The target is ribosomal RNA small subunit methyltransferase E from Flammeovirga.

Target sequence: MRLFYHSNIDSNKQEVVLQPEDSKHIVRVLRMKQGNELQLMDGKGFRYTCNIKDANQKKCLVTIISVEELPQVAANVHLGIAPTKNMDRIEFFLEKAIEIGVASITFFYSTHSERKNLKLERLERIAVSAMKQSRKYWLPELSLAKNLDEVFLSPIKNKYIAYVPTAATENLFQKLTANEDTFVLVGPEGGFSEEEADKAKQKGFEWVSLGTERLRTETAGIVAVQMMNMSYLK

Starting minibinder sequence: DQEEKEDLAVKAVHEYFESLNSSGYSNEEFKKLVELAVKILEDVKDTDLIEHLIKYYSRYDVIRNRIIVEALKKVLEKKQ

Predicted complex (target, then binder):
């Protein structure tokens, strides 16, 4: 069944007028007609099974037949990450993080960040594309922090920062506890400064490793998301 | 008729893009397959649906959609 994203579905109405591009695509490219079924998702956990009432290529009208609420997988998985220099690497990270499962991603700039012009609107469009491709029904909450101090004030109690001052630093997975909100910070390619890591610790972040090998930022972000997802197995 | 045949060719190419998107191909492999597939559209005379696909894929500025959009634009350029 064909699946489309429609962010603003009023659950009190039984009909939805689709956006012009989706309408033309459904009618002219997919050649769908009155009585054909399709699904809508709103990124808020709901999947709507719909019937085409009027196959209009500019204003396709659908009737909602049923609504299914899908559980938020990885509802406790929260990541903070410094953006990479190349936008294609940020896109790759978002695609994989959403595929694996993540509830929120906070982007931040740090002392060693090379990229400082990230646009939240573009990240949201990438996230919608990734959600559709992986058939996730909960759009992760994306934010861009004003500064790193704002990130350090997170109210999440189980919070960690990927910073390895010694070989004795414990691995993130060893520290994780199942079924608890968890916030992990991943720094830029140059890592966190000692001052930043100390500030994080003063604000309740534990220093953790993500493994014994050096990882690129986007790889470290994916590894952190996967480790948090695996903690549900404990 | 010819118009219906052209519309079905556009549908077939779109369905193929969607199949490639769900595959494990690298972006470079994806680009080569997309560039081959759009050649079917070089003989399509009514460009309305090709222009629509460009708008449709441009809504989400991700690398695979950029590959598709650029391939479709090259098809349109050959018709000039």
């Amino acid at each position: 069944m064909r699946l489309f994203y429609h962010s603003n579905i009023d659950s009190n109405k039984q009909e939805v007028v689709l956006q012009p591009e989706d309408s033309k695509h459904i009618v002219r490219v997919l050649r769908m007609k009155q009585g054909n079924e399709l699904q809508l998702m709103d990124g808020k956990g709901f999947r709507y099974t719909c019937n085409i009432k009027d196959a209009n290529q500019k204003k396709c009208l659908v009737t909602i037949i049923s609504v299914e609420e899908l559980p938020q997988v990885a509802a406790n998985v929260h990541l903070g990450i410094a953006p990479t220099k190349n936008m294609d690497r940020i896109e790759f990270f978002l695609e994989k993080a959403i595929e694996i499962g993540v509830a929120s991603i906070t982007f931040f700039y740090s002392t060693h960040s090379e990229r400082k012009n990230l646009k939240l609107e573009r990240l949201e469009r990438i996230a919608v594309s990734a959600m559709k491709q992986s058939r996730k029904y909960w759009l992760p909450e994306l934010s861009l922090a004003k500064n790193l101090d704002e990130v350090f004030l997170s109210p999440i109690k189980n919070k960690y920062i990927a910073y390895v001052p010694t070989a004795a630093t414990e691995n993130l997975f060893q520290k994780l506890t199942a079924n608890e909100d968890t916030f992990v910070l991943v720094g830029p390619e140059g890592g966190f400064s000692e001052e930043e890591a100390d500030k994080a610790k003063q604000k309740g972040f534990e220093w953790v490793s993500l493994g014994t090998e050096r990882l690129r930022t986007e790889t470290a972000g994916i590894v952190a998301v996967q480790m948090m997802n695996m903690s549900y197995l404990k | 008729d010819q118009e219906e045949k052209e519309d079905l060719a556009v549908k077939a190419v779109h369905e193929y893009f969607e199949s490639l998107n769900s595959s494990g191909y690298s972006n470079e492999e994806f680009k080569k397959l997309v560039e081959l597939a759009v050649k079917i559209l070089e003989d399509v005379k009514d460009t309305d649906l090709i222009e629509h696909l460009i708008k449709y894929y441009s809504r989400y500025d991700v690398i695979r959609n950029r590959i598709i959009v650029e391939a479709l634009k090259k098809v349109l350029e050959k018709k000039q």

Every structure and binding outcome here was computed, and none was measured.

The first candidate changed H to P at binder position 52, in helix 3, where histidine lay against target E21, K24 and H25 and hydrogen-bonded to H25. It was predicted to bind far worse than the starting design, which remained the reference. No reliable pose emerged; proline probably both removed those contacts and disturbed the helix.

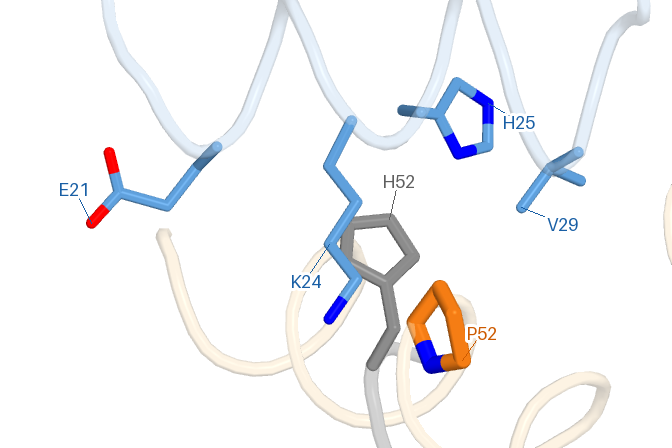
H to P at position 52, with the old side chain gray, the new one orange, and target E21, K24, H25 and V29 blue. The close-ups each come from a single predicted structure, whose polar contacts are dashed; the text goes by what most predictions agree on, which may be fewer bonds.

The next candidate changed H to W at position 52, replacing the same histidine beside target E21, K24 and H25. Predicted affinity decreased sharply, and the binder could not be placed with confidence. Tryptophan is compatible with a helix, so the site likely depended on histidine's size and hydrogen bonding.

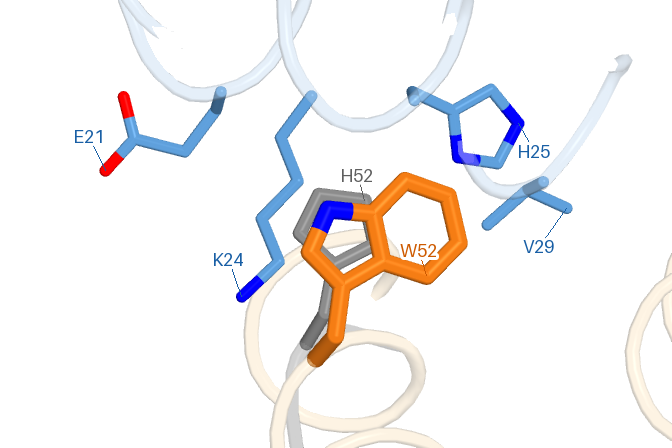
H to W at position 52, overlaid on the reference pose, near target E21, K24, H25 and V29.

In helix 1, N to R at position 21 replaced a residue that made a backbone hydrogen bond with target Q133. Predicted binding was about the same, and the change was not kept. Arginine only grazed Q133, while binder K55 gained a salt bridge to target E21, perhaps offsetting the loss.

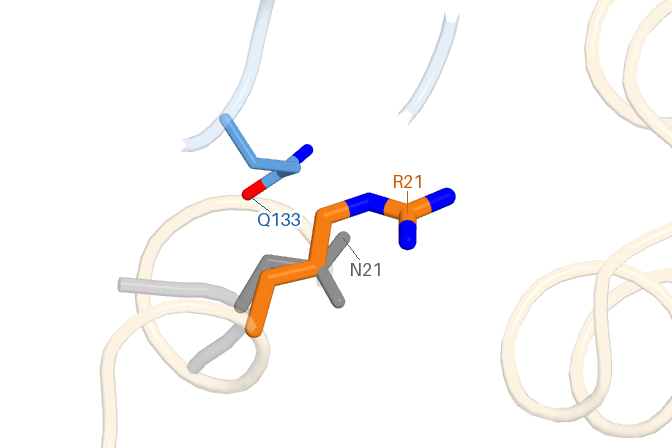
N to R at position 21, beside target Q133.

Changing Y to L at position 56, in helix 3, replaced a ring that rested on target H25. This candidate was far inferior by the score and had no dependable pose. Leucine may have been unable to reproduce the reach and broad, flat face of tyrosine.

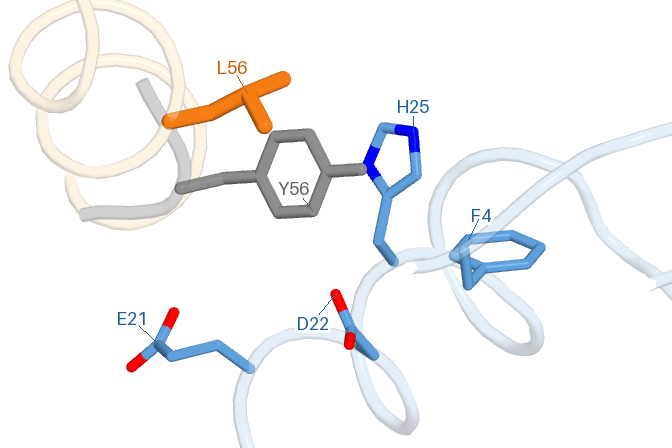
Y to L at position 56, near target F4, E21, D22 and H25.

Another candidate combined L to M at position 49 with Y to H at position 56, where the old residues touched target R28 and H25, respectively. It underperformed heavily in silico. Both new residues kept those partners, but contacts shifted elsewhere: binder D46 took over from D48 in pairing with target R28, and binder V62 and I63 lost interactions with target E91. Neither change alone could be blamed.

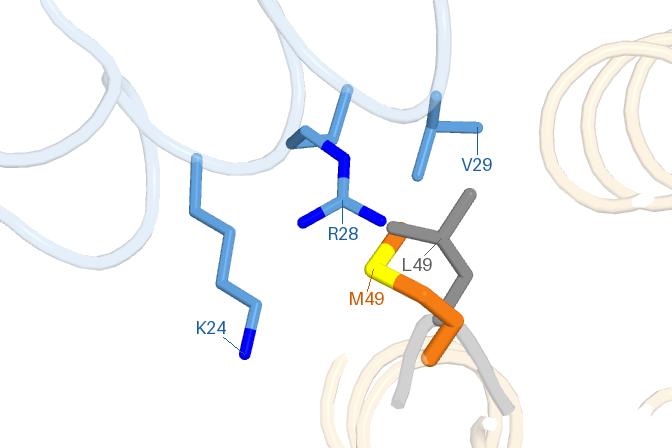
L to M at position 49, near target K24, R28 and V29.

Next came D to W at position 7 with V to T at position 62. The aspartate, in helix 1, formed salt bridges with target R28 and R31; the valine, in a loop, lay against target E91 and I126. The pair was predicted to bind better and became the reference. W7 rested on target R31 and hydrogen-bonded to the backbone of R28 and V29, while T62 made only glancing contacts. Binder R66 gained a salt bridge to target E91, and binder L8 and L53 lost their packing. Tryptophan can both cover an arginine and donate a hydrogen bond, but its contribution was not isolated here.

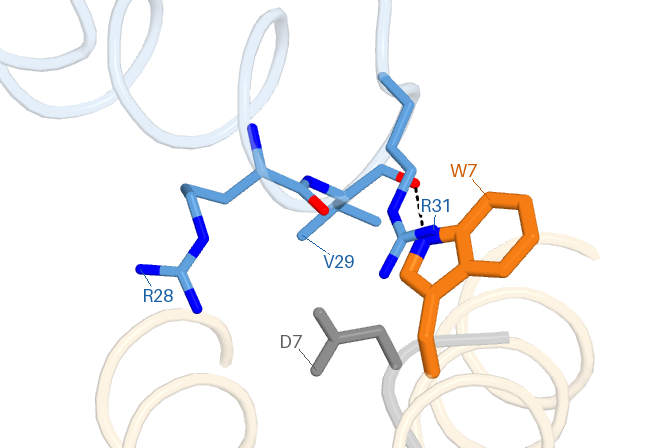
D to W at position 7, near target R28, V29 and R31.

L to M at position 49 was then tried alone, replacing the leucine against target R28. Predicted affinity decreased. Methionine scarcely reached R28, suggesting that branched leucine supported the arginine's hydrocarbon stem better than a flexible chain did.

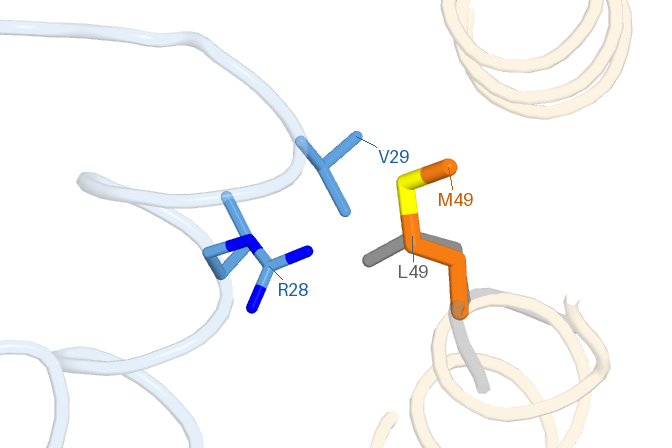
L to M at position 49, beside target R28 and V29.

In helix 1, H to Y at position 14 replaced a histidine that hydrogen-bonded to target H25 and touched H25 and V29. This candidate outperformed the reference in silico and took its place. Tyrosine preserved those interactions and also reached target L30, so its larger ring probably covered more of this hydrophobic patch.

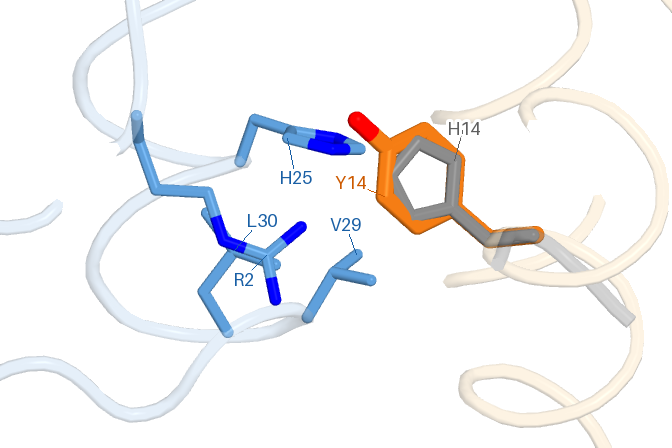
H to Y at position 14, near target R2, H25, V29 and L30.

The following candidate paired W to D at position 7 with Y to K at position 56. The tryptophan had contacted target R28, V29 and R31, and the tyrosine target E21 and H25. It was predicted to bind far worse and yielded no trustworthy pose. Given the earlier leucine result, losing Y56 was the likelier cause, though the pair did not prove it.

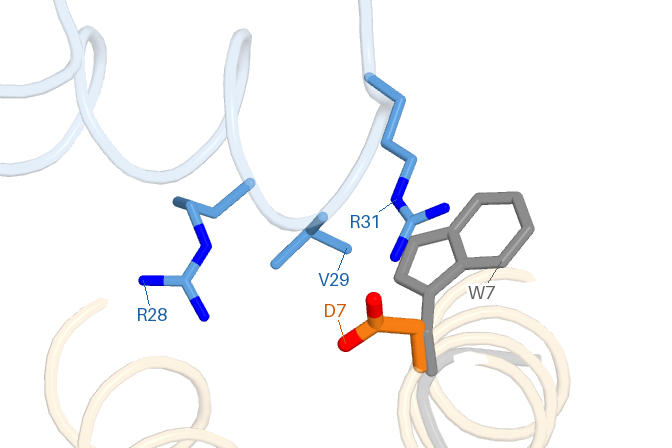
W to D at position 7, overlaid on the reference pose, near target R28, V29 and R31.

Y to T at position 14 came together with T to N at position 62. The tyrosine had touched target H25, V29 and L30, and the threonine target I126. The candidate was inferior by the score. T14 retained only target V29, while N62 hydrogen-bonded to target S129. The smaller footprint at position 14 was a plausible cause, although the loop change may also have mattered.

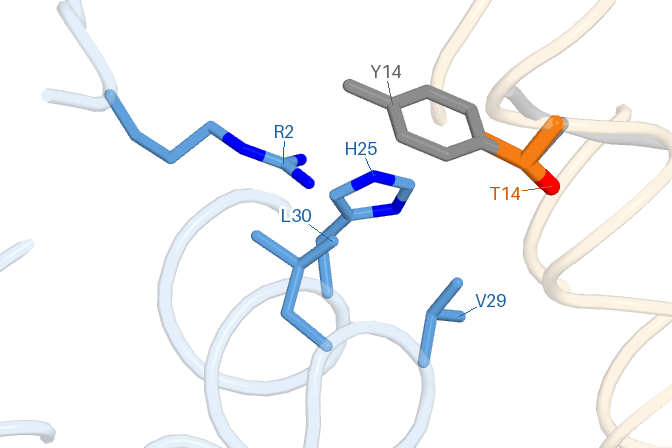
Y to T at position 14, near target R2, H25, V29 and L30.

In helix 4, R to Y at position 66 replaced an arginine that formed a salt bridge with target D88 but sat near the positive target R122. Predicted affinity was essentially unchanged, and the reference stood. Tyrosine made no lasting contact, binder D61 switched its salt bridge from target R122 to R125, and binder T62 met target E91. Relief of repulsion may have been balanced by lost attraction.

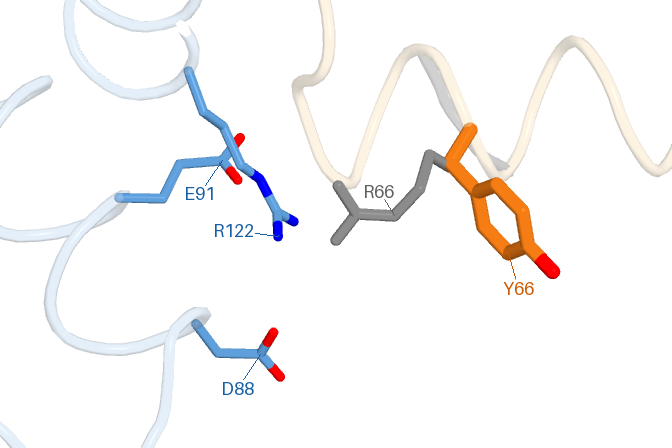
R to Y at position 66, near target D88, E91 and R122.

R to N at position 66 replaced that same arginine near target D88 and R122. This candidate was superior by the score and became the reference. Asparagine only brushed R122, but binder D61 kept its salt bridge there, adding a backbone hydrogen bond to it and a salt bridge to target R125. Binder Y60 lost contact with target S129. Since tyrosine had also removed the charge, the benefit probably involved a small neutral residue letting D61 engage both arginines.

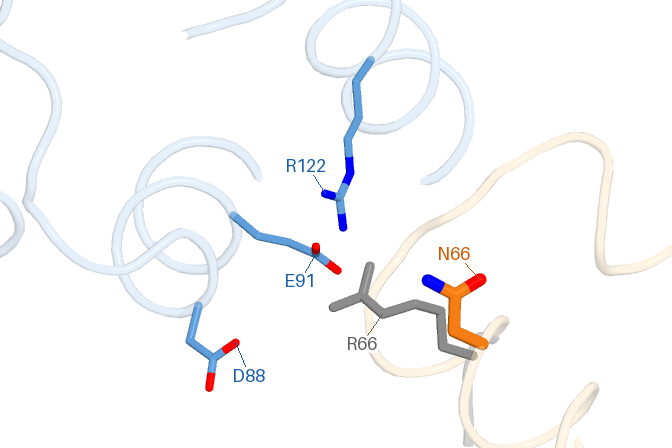
R to N at position 66, near target D88, E91 and R122.

Also in helix 4, I to R at position 63 replaced a residue that lay against target D88 and E91 and made a backbone hydrogen bond to E91. The candidate roughly tied in silico and was set aside. Arginine added a salt bridge to D88 and kept the backbone bond but lost the packing against E91, apparently an even trade.

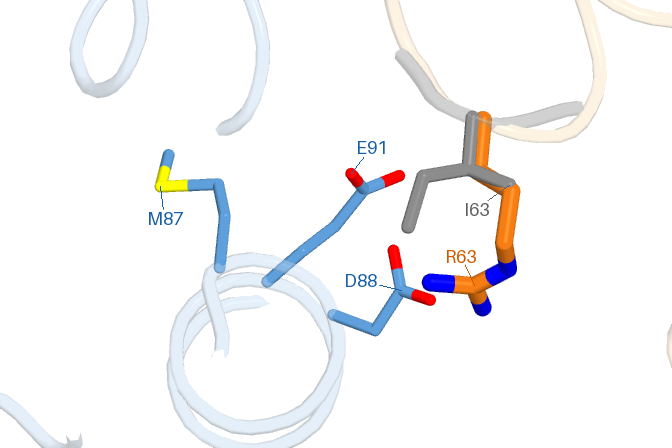
I to R at position 63, near target M87, D88 and E91.

I to V at position 63 shortened the same isoleucine beside target D88 and E91. Predicted binding hardly moved, so isoleucine stayed. Valine kept the same contacts, suggesting that the backbone bond mattered more here than the particular side chain.

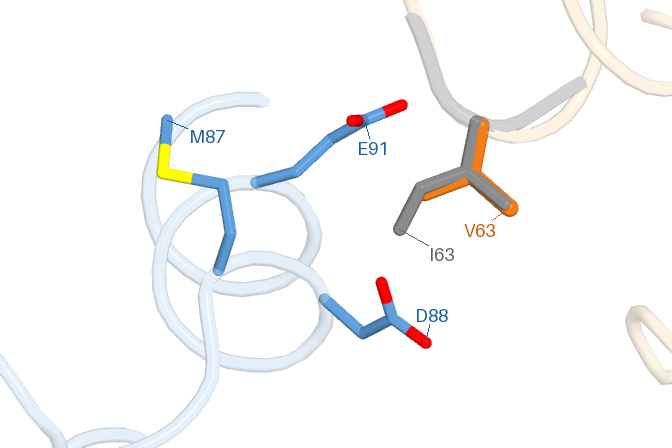
I to V at position 63, near target M87, D88 and E91.

W to D at position 7 was then made alone, removing the ring that covered target R31 and bonded to the backbone of R28 and V29. The candidate was comparable by the score, and W7 was retained. Aspartate restored the salt bridges to target R28 and R31, while binder L8 settled against R31 and binder K11 against target V29 and L30. Either chemistry thus seemed to serve, which cautioned against crediting W7 alone for the earlier paired gain.

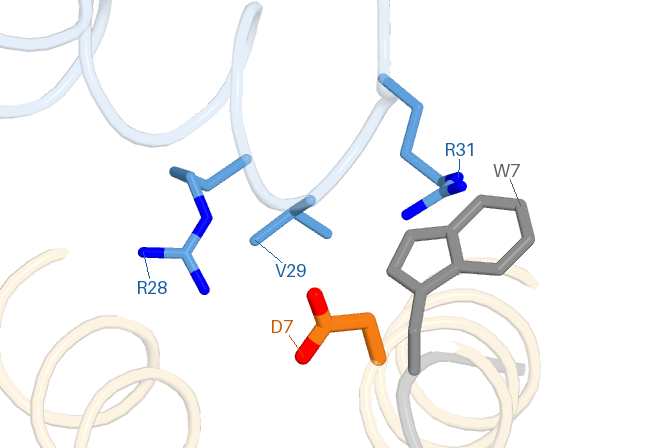
W to D at position 7, near target R28, V29 and R31.

Another candidate joined Y to E at position 14 with R to Q at position 64. The tyrosine had covered target H25, V29 and L30, whereas the arginine, in helix 4, only skimmed target E91. Predicted affinity decreased greatly, and no convincing pose was found. Placing a charge against the hydrophobic patch was the likely problem, though the changes were not separated.

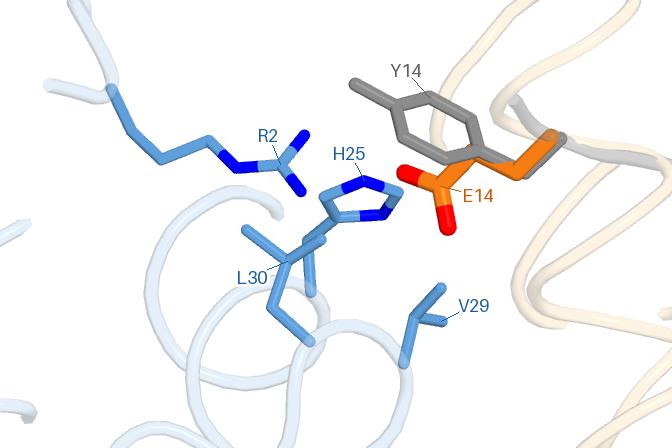
Y to E at position 14, overlaid on the reference pose, near target R2, H25, V29 and L30.

The best design carried D to W at position 7, H to Y at position 14, V to T at position 62 and R to N at position 66. It was predicted to bind far better than the start, with a confidently modelled interface.

Final sequence: DQEEKEWLAVKAVYEYFESLNSSGYSNEEFKKLVELAVKILEDVKDTDLIEHLIKYYSRYDTIRNNIIVEALKKVLEKKQ

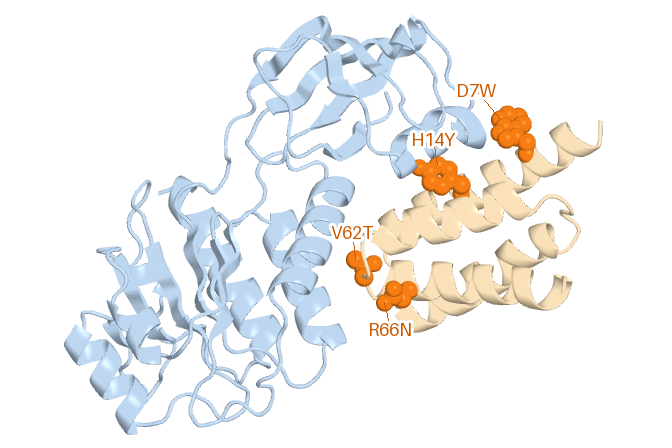
The final complex, with the target pale blue, the binder pale orange and the side chains that differ from the start as orange spheres.

Overall, the predictions favored rings gathered around target H25: histidine at binder position 52, tyrosine at 56, and a tyrosine at 14 that extended to target V29 and L30. Nearby, they preferred leucine at position 49 against target R28, and accepted tryptophan or aspartate at 7. At the other patch, they favored a small neutral residue at position 66, with binder D61 paired to target R122 and R125. Position 63 accepted isoleucine, valine or arginine, each keeping the backbone bond to target E91; the value of threonine at 62 was never isolated. They argued against proline or tryptophan at 52, methionine at 49, giving up tyrosine at 56 and, on the weaker evidence of paired changes, a small or acidic residue at 14.